The target is a WSC-domain-containing protein from the fungus Lentinus tigrinus, possibly just one domain of it. The site combines aromatic and aliphatic side chains on strands with neighboring loops, and the binder is a 115-residue nanobody.

Target sequence: MRFTPLTLIALALPVYVYSFDPPTLPFGWTTWYACVVDNPSRVIVDDVITQSSNNTPAACIEHCDAQLYLWAGVEYSNECHCGIGLQPLGPPPQAPVSECDLPCSGDPNLACGGSWRIQIYLCTGLPRCGA

Starting nanobody: QVQLQESGGGLVQAGGSLRLSCAVSGISVSELIVYWYRQAPGKQRELVAIILPMGYTQYADSAKGRFTISRDNTKNTVYLQMDNLKPEDTAVYYCNAEKAEKEYWGQGTQVTVSS

The predicted pose of the binder on its target:
Amino acid sequence: MRFTPLTLIALALPVYVYSFDPPTLPFGWTTWYACVVDNPSRVIVDDVITQSSNNTPAACIEHCDAQLYLWAGVEYSNECHCGIGLQPLGPPPQAPVSECDLPCSGDPNLACGGSWRIQIYLCTGLPRCGA
Amino acid sequence: QVQLQESGGGLVQAGGSLRLSCAVSGISVSELIVYWYRQAPGKQRELVAIILPMGYTQYADSAKGRFTISRDNTKNTVYLQMDNLKPEDTAVYYCNAEKAEKEYWGQGTQVTVSS
Repeated sequence: MRFTPLTLIALALPVYVYSFDPPTLPFGWTTWYACVVDNPSRVIVDDVITQSSNNTPAACIEHCDAQLYLWAGVEYSNECHCGIGLQPLGPPPQAPVSECDLPCSGDPNLACGGSWRIQIYLCTGLPRCGA
Repeated sequence: QVQLQESGGGLVQAGGSLRLSCAVSGISVSELIVYWYRQAPGKQRELVAIILPMGYTQYADSAKGRFTISRDNTKNTVYLQMDNLKPEDTAVYYCNAEKAEKEYWGQGTQVTVSS
């Protein structure tokens, strides 16, 4: 009598790797920090926070630029942050890009930061951004 | 190769003025955030002033009203004008620059303010 070994065929489930599209940014704006550790005092000075169900990096930048802010950031999927500077003065504490992994409320193919993780954009265009 | 070179340091009497220069090569200075830092003997390095790519400036409280950061794009150079100098301003002054994920440092220039 031959014993037939029971062959377990493991079905490999597809592993979805999260992959966000690069955003298209408004003219004169640049990704300055890919992912920054935020805190209750806020990295953006005098931080103006708007929650939107249509949040994307481009929409947030347009919102901040229309109000003449130089810094914009997207956080926690639906938060748009605007301000005139960063605090403390100097480069903020950076985080791995993998920690900015929440999809934008306005476009699930784009990343909009994470829990206490903000993507930071800077106006670098001359003579002025938004023009 | 990106290089930053400071100059303009020296010995000055209290109440005097100096202008520091940070000459940039290998990249346009208008693409950078440029910082001035200083470090006195036995103290932590401290930020003094910032100039953004579009020309907006920020200052530490210790520098407000006495120091002015500026930029000349045709000379690819950032300046720190220091007026009404005090002995407490004695330090090595460094320029530092960044473009997104890259950072560059100068070697520093000594400023000594005598009473």

Numbering runs sequentially along each chain, without an antibody scheme, and residues are the nanobody's unless marked as the target's. The target's strands contribute Trp32, Tyr33, Leu70, Trp71 and Leu122, and its loops add Leu89 to Pro91 and the stretch from Thr124. Every structure here is predicted, and every verdict on binding is inferred from those structures, with nothing measured.

## Variant 1

The swap p.Tyr56Trp enlarges a CDR2 ring that rests on target Leu70. It is expected to hurt, so the starting design remains the current lead. Tryptophan meets the same leucine, perhaps adding bulk without useful packing.

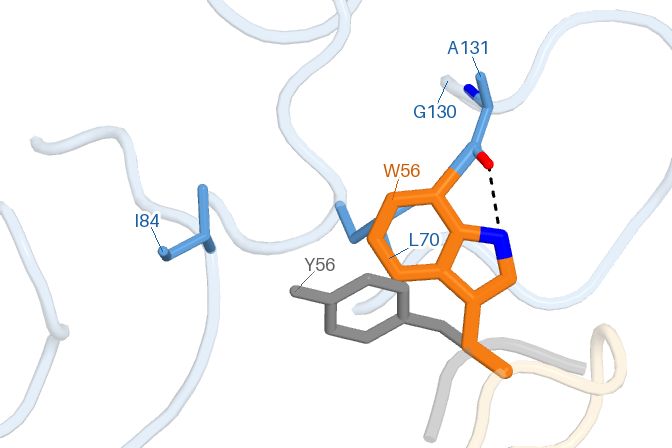
The p.Tyr56Trp swap near target Leu70 and Ile84, with the old side chain gray, the new one orange and target residues blue. Dashes in these pictures mark polar contacts in a single prediction; the text counts only contacts that most of the models share.

## Variant 2

Also in CDR2, p.Pro53Thr replaces a proline lying against target Leu122 and Thr124. This variant is predicted to bind far worse, and the model cannot place it reliably. Proline's ring probably supplies both a nonpolar surface and a backbone restraint that shapes the loop.

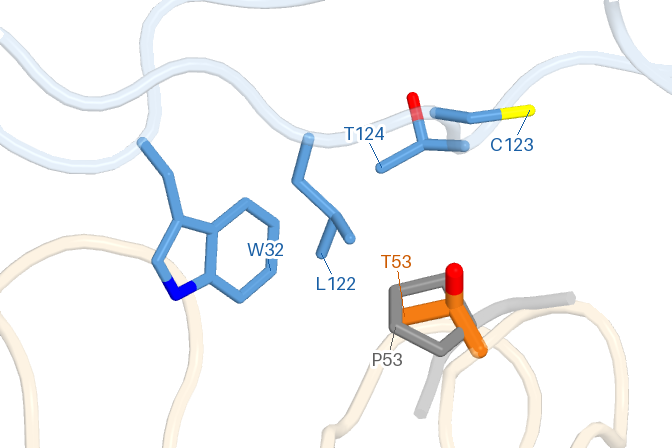
The p.Pro53Thr swap beside target Leu122 and Thr124.

## Variant 3

Here p.Glu31His, p.Tyr35Phe, p.Tyr56Ser and p.Lys99Arg arrive together. Glu31 and Lys99 graze target Trp32, Tyr35 covers target Gly90 and Pro91, and Tyr56 meets target Leu70. Binding is much less likely, by the model, and no dependable complex emerges. Losing the ring at 56 could contribute, but no swap is isolated.

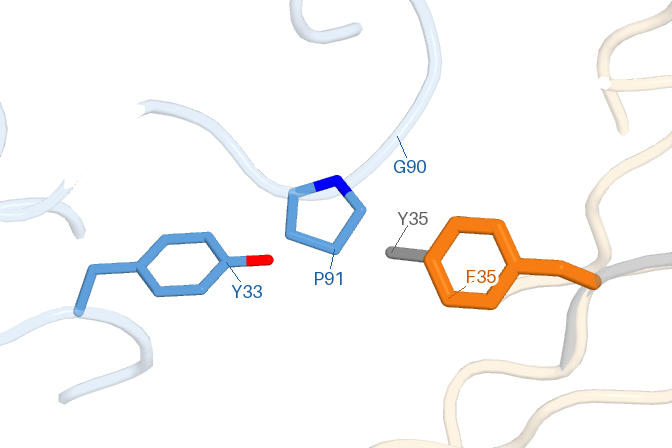
The p.Tyr35Phe swap, overlaid on the earlier pose, near target Gly90 and Pro91.

## Variant 4

In CDR1, p.Leu32Phe changes a residue with no consistent target contact. The swap is computed to be favorable and gives us a new lead. Phenylalanine only brushes target Trp32, and Glu98 loses its hydrogen bond to that tryptophan, so the contacts hardly explain the gain. The ring may help settle CDR1.

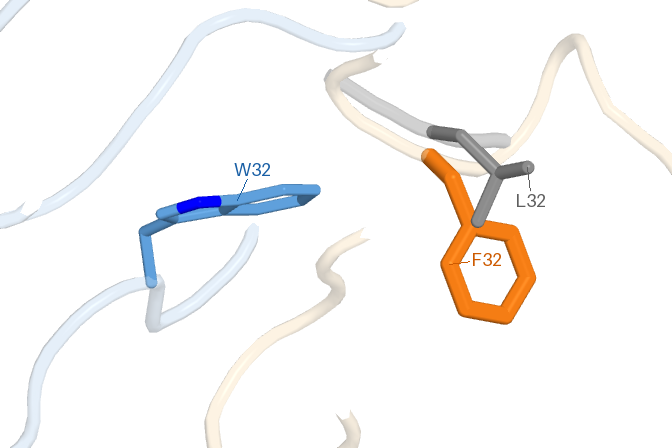
The p.Leu32Phe swap beside target Trp32.

## Variant 5

This variant combines p.Phe32Trp, p.Tyr35Val, p.Pro53Thr and p.Glu98Asp. Phe32 skims target Trp32, Tyr35 lies on target Gly90 and Pro91, Pro53 meets target Trp32, Leu122 and Thr124, and Glu98 hydrogen-bonds to target Tyr33. The set is expected to hurt badly, leaving the binding geometry uncertain. Thr53, already damaging alone, may be explanation enough.

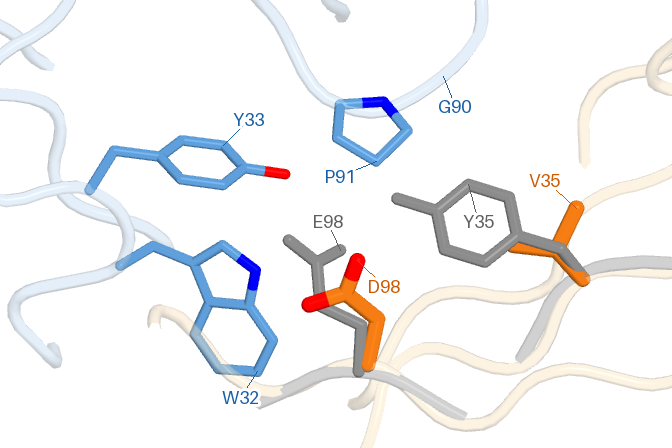
The p.Glu98Asp and p.Tyr35Val swaps, overlaid on the earlier pose, near target Tyr33 and Pro91.

## Variant 6

With p.Tyr35Arg, the ring over target Gly90 and Pro91 becomes a flexible, charged chain. Predicted binding is worse, and the lead stands. Arginine keeps both contacts and adds a hydrogen bond to the backbone of target Leu89, but that apparently does not replace tyrosine's fit against the proline.

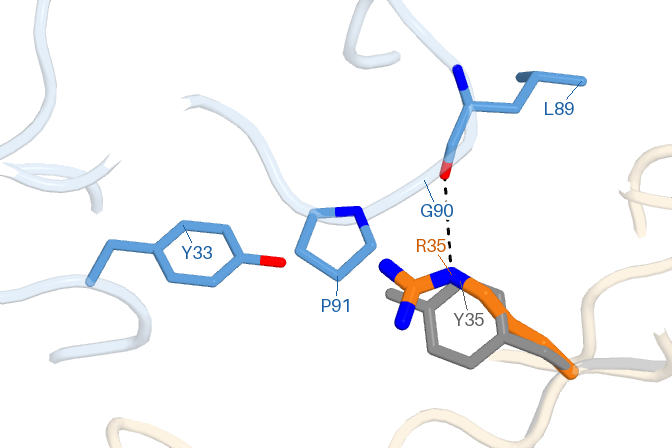
The p.Tyr35Arg swap beside target Leu89, Gly90 and Pro91.

## Variant 7

Next come p.Phe32Tyr, p.Tyr56Leu, p.Glu98Asp and p.Lys99Ser. Phe32 and Lys99 adjoin target Trp32, Tyr56 rests on target Leu70, and Glu98 bonds to target Tyr33. Together they are computed to be strongly unfavorable, with no trustworthy placement. The shorter aspartate might fall short of its partner, though the other swaps could matter as much.

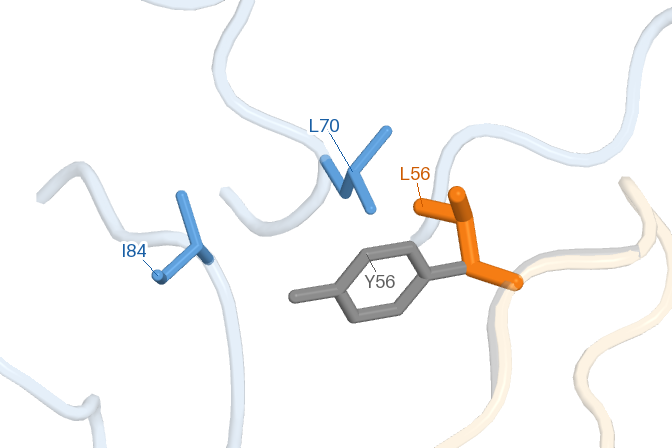
The p.Tyr56Leu swap, overlaid on the earlier pose, near target Leu70 and Ile84.

## Variant 8

The pair p.Ile50Val and p.Glu98Tyr alters the contact with target Leu89 and the hydrogen bond to target Tyr33. By the model, this nanobody is far less likely to bind, and its position is unresolved. Valine may leave a gap, or tyrosine may crowd the space the carboxylate occupies.

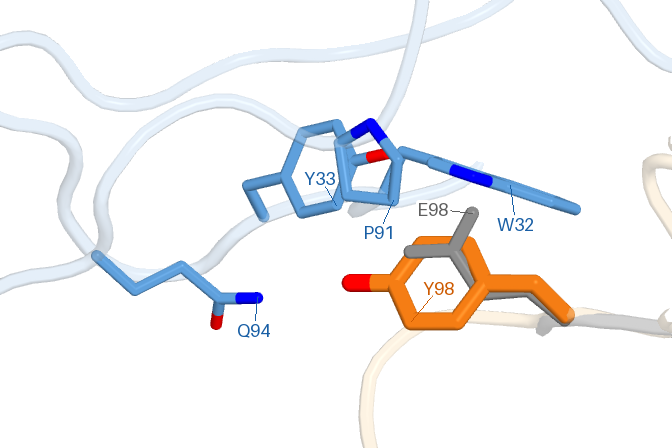
The p.Glu98Tyr swap, overlaid on the earlier pose, near target Tyr33 and Pro91.

## Variant 9

This round brings p.Ser30Arg, p.Val34Met, p.Gln58Glu and p.Lys99Tyr. Ser30 and Val34 make no lasting target contact, while Gln58 leans on target Leu89 and Lys99 on target Trp32. The combination is predicted to bind better and becomes the current lead.

Arg30 now reaches target Leu126, Met34 stays off the interface, and Glu58 and Tyr99 keep their predecessors' partners. Meanwhile Ile33, Tyr35 and Met54 lose touch with target Trp71, Gly90 and Cys123, respectively. An aromatic ring against tryptophan is a plausible benefit, as is arginine's reach, but the credit cannot be divided.

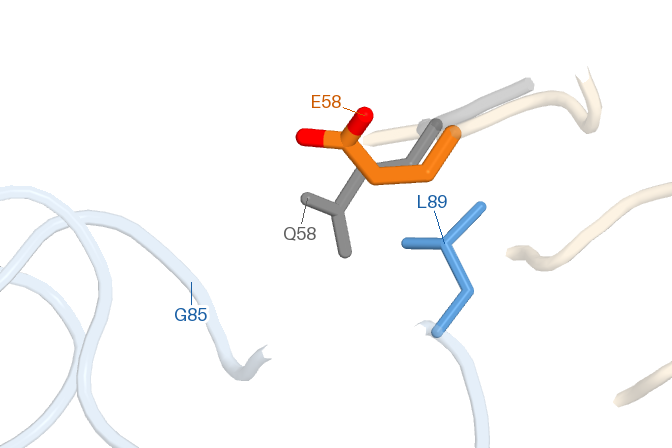
The p.Gln58Glu swap near target Gly85 and Leu89.

## Variant 10

The swaps p.Pro53Ser and p.Tyr99Lys replace rings sitting on target Leu122 and Thr124, and on target Trp32, respectively. They are expected to hurt severely, and the model finds no convincing complex. Earlier leads carried Lys99, so suspicion falls on losing the proline again.

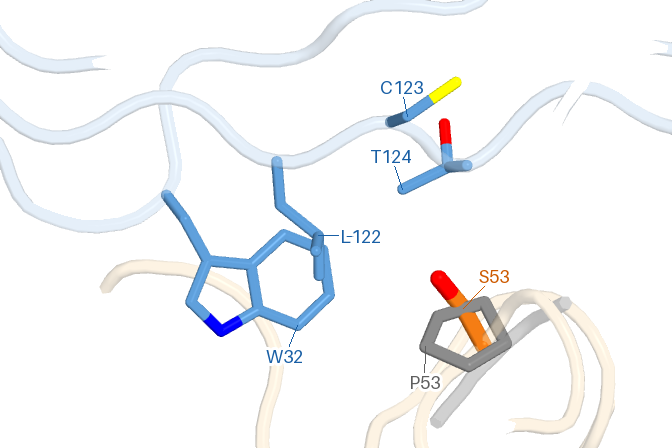
The p.Pro53Ser swap, overlaid on the earlier pose, near target Leu122 and Thr124.

## Variant 11

In p.Tyr35Met with p.Met54Phe, the outgoing tyrosine covers target Pro91, and the outgoing methionine nestles among target Leu70, Leu122 and Cys129. Computed binding is far worse, without a reliable arrangement. Rigid phenylalanine may fit poorly where methionine can bend, and the ring at 35 is gone too.

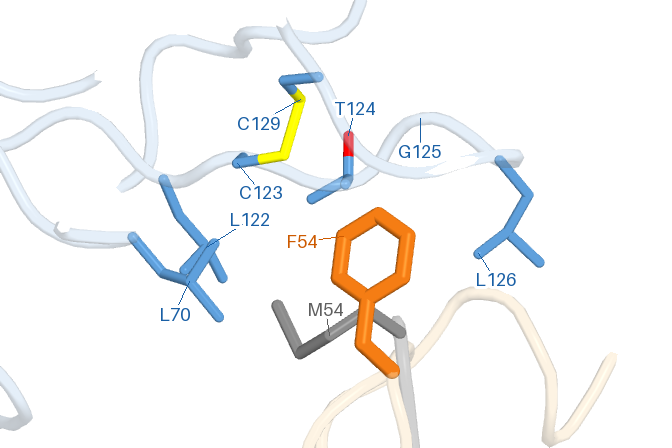
The p.Met54Phe swap among target Leu70, Leu122 to Leu126, and Cys129.

## Variant 12

Here we have p.Glu31Phe, p.Ile50Pro, p.Tyr99Ile and p.Ala100Thr. Ile50 contacts target Leu89, while Tyr99, Ala100 and, faintly, Glu31 meet target Trp32. The result is computed to be highly unfavorable, with no settled docking. Proline could distort the strand entering CDR2, although the changes around the tryptophan are also suspects.

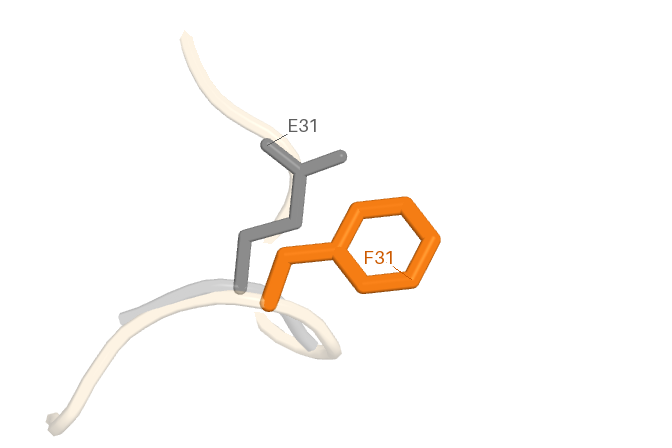
The p.Glu31Phe swap, overlaid on the earlier pose, with no target residue near enough to draw.

## Variant 13

This variant carries p.Glu58Gln, p.Glu98Gln, p.Tyr99Lys and p.Glu101Asp. The old residues respectively touch target Leu89, bond to target Tyr33, lie on target Trp32 and graze target Ala34. The model makes binding much less likely and leaves the orientation in doubt. Gln58 and Lys99 were tolerated before, which tentatively points to neutralizing Glu98 or shortening Glu101.

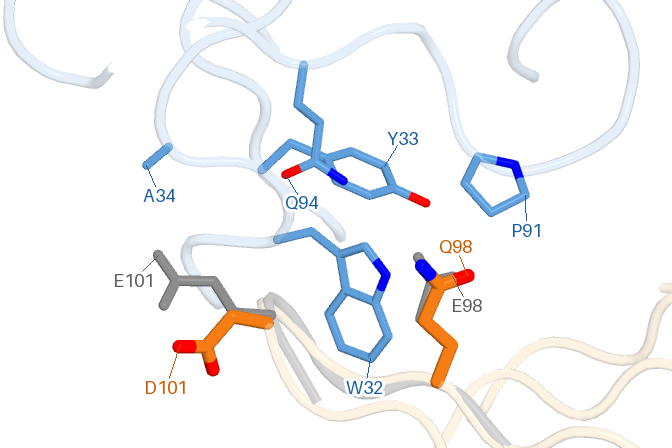
The p.Glu98Gln and p.Glu101Asp swaps, overlaid on the earlier pose, near target Tyr33 and Ala34.

## Variant 14

At the end of CDR3, p.Lys102Thr and p.Glu103Gln remove charges from residues that make no persistent target contact. The pair is expected to help and is carried forward. Thr102 stays clear of the target, and Gln103 just brushes target Pro91. Elsewhere, Glu98 regains its hydrogen bond to target Trp32, and Met54 trades target Leu122 for Cys123. The benefit may be indirect, through how CDR3 sits.

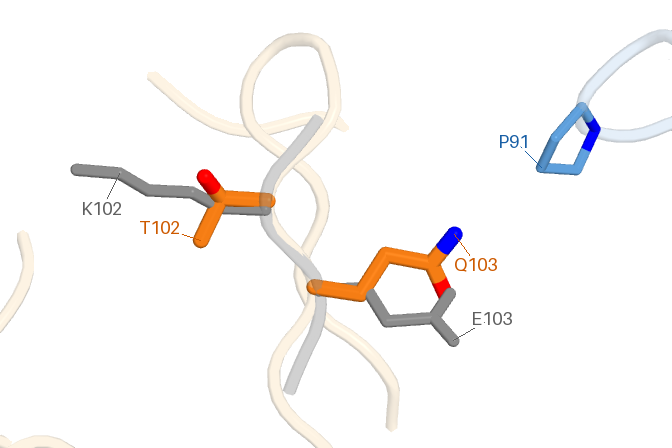
The p.Glu103Gln and p.Lys102Thr swaps, shown with target Pro91.

## Variant 15

The swap p.Tyr59Arg changes a CDR2 residue in marginal contact with target Leu89. It is predicted to bind worse and is set aside. Arginine grazes the same leucine, so the contacts offer no explanation.

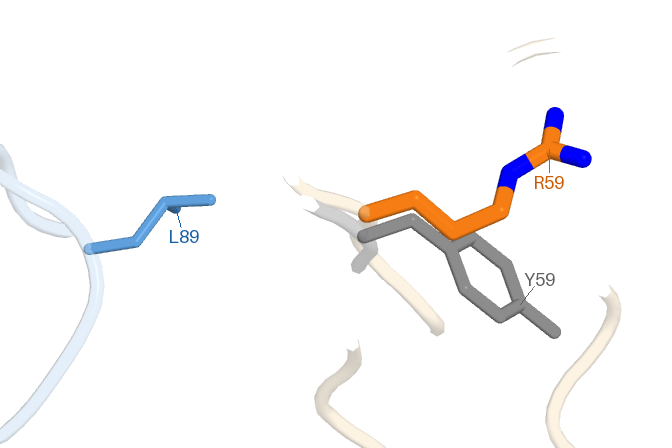
The p.Tyr59Arg swap near target Leu89.

## Variant 16

Now p.Leu52Asn joins p.Gln103Glu. Leu52 lightly touches target Leu70, Trp71 and Leu122, and Gln103 skims target Pro91. The change is computed to be very unfavorable, and no credible complex forms in the model. Earlier leads had Glu103, so a polar amide facing that greasy patch seems the likelier problem.

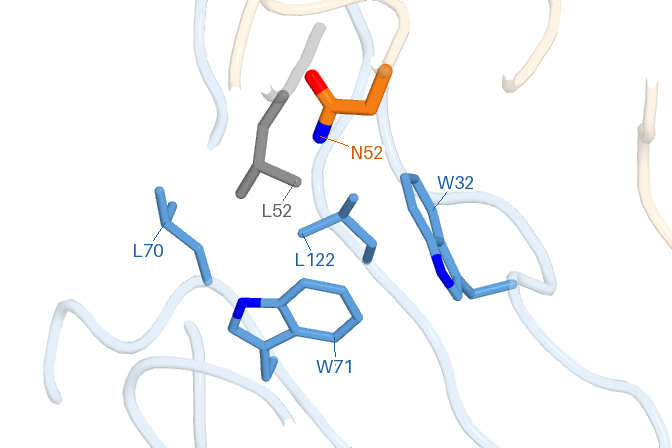
The p.Leu52Asn swap near target Leu70, Trp71 and Leu122.

## Variant 17

Finally, p.Tyr59Phe accompanies p.Glu98Met. Tyr59 grazes target Leu89, while Glu98 hydrogen-bonds to target Trp32 and Tyr33. Predicted binding is far worse, with the placement unclear. Methionine cannot reproduce the carboxylate's bonds, a likely cause, though the lost hydroxyl at 59 may contribute.

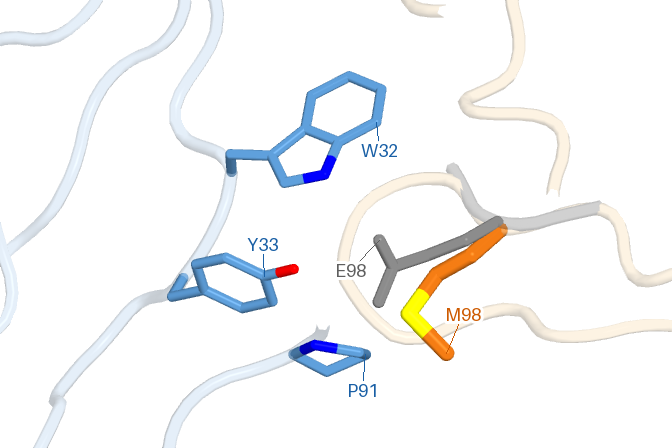
The p.Glu98Met swap, overlaid on the earlier pose, near target Trp32 and Tyr33.

## The resulting design

The best design is variant 14, predicted to bind far better than the start, with a confidently modelled interface. It carries p.Ser30Arg, p.Leu32Phe, p.Val34Met, p.Gln58Glu, p.Lys99Tyr, p.Lys102Thr and p.Glu103Gln.

Its sequence: QVQLQESGGGLVQAGGSLRLSCAVSGISVREFIMYWYRQAPGKQRELVAIILPMGYTEYADSAKGRFTISRDNTKNTVYLQMDNLKPEDTAVYYCNAEYAETQYWGQGTQVTVSS

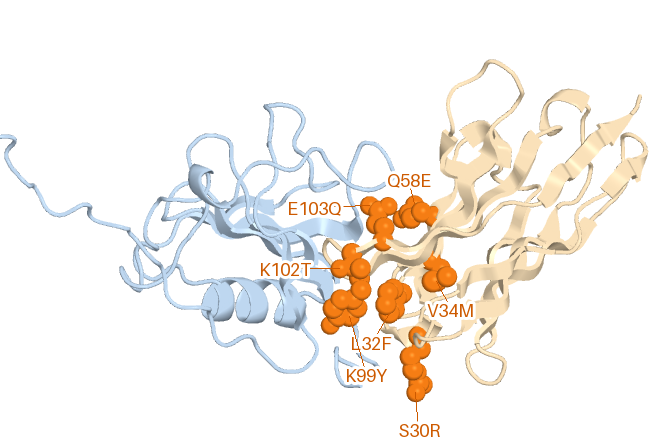
The whole complex, target pale blue and nanobody pale orange, with side chains that differ from the start as orange spheres.

## What this target wants

The predictions favor broad nonpolar packing with a few well-placed polar groups. Rigid Pro53 sits on target Leu122 and Thr124, flexible Met54 follows the target loop from Cys123 to Cys129, and Tyr56 covers target Leu70. Aliphatic Leu47 and Ile50 meet target Leu89 alongside Glu58, while Tyr35 lays its ring on target Pro91.

Around target Trp32, the favored arrangement has Ile33, aromatic Tyr99 and small Ala100, with Phe32 nearby. Glu98 hydrogen-bonds to target Trp32 and Tyr33, and Glu101 to the backbone of target Ala34. Every variant replacing Glu98 is predicted to bind far worse, though none changes it alone. Neutral residues at 102 and 103 are favored as a pair.

Single swaps argue most strongly against threonine at 53, and also against tryptophan at 56 and arginine at 35 or 59. Combined swaps suggest keeping 52 nonpolar and 54 flexible. An extra hydrogen bond, by these predictions, need not repay the loss of a well-fitting ring.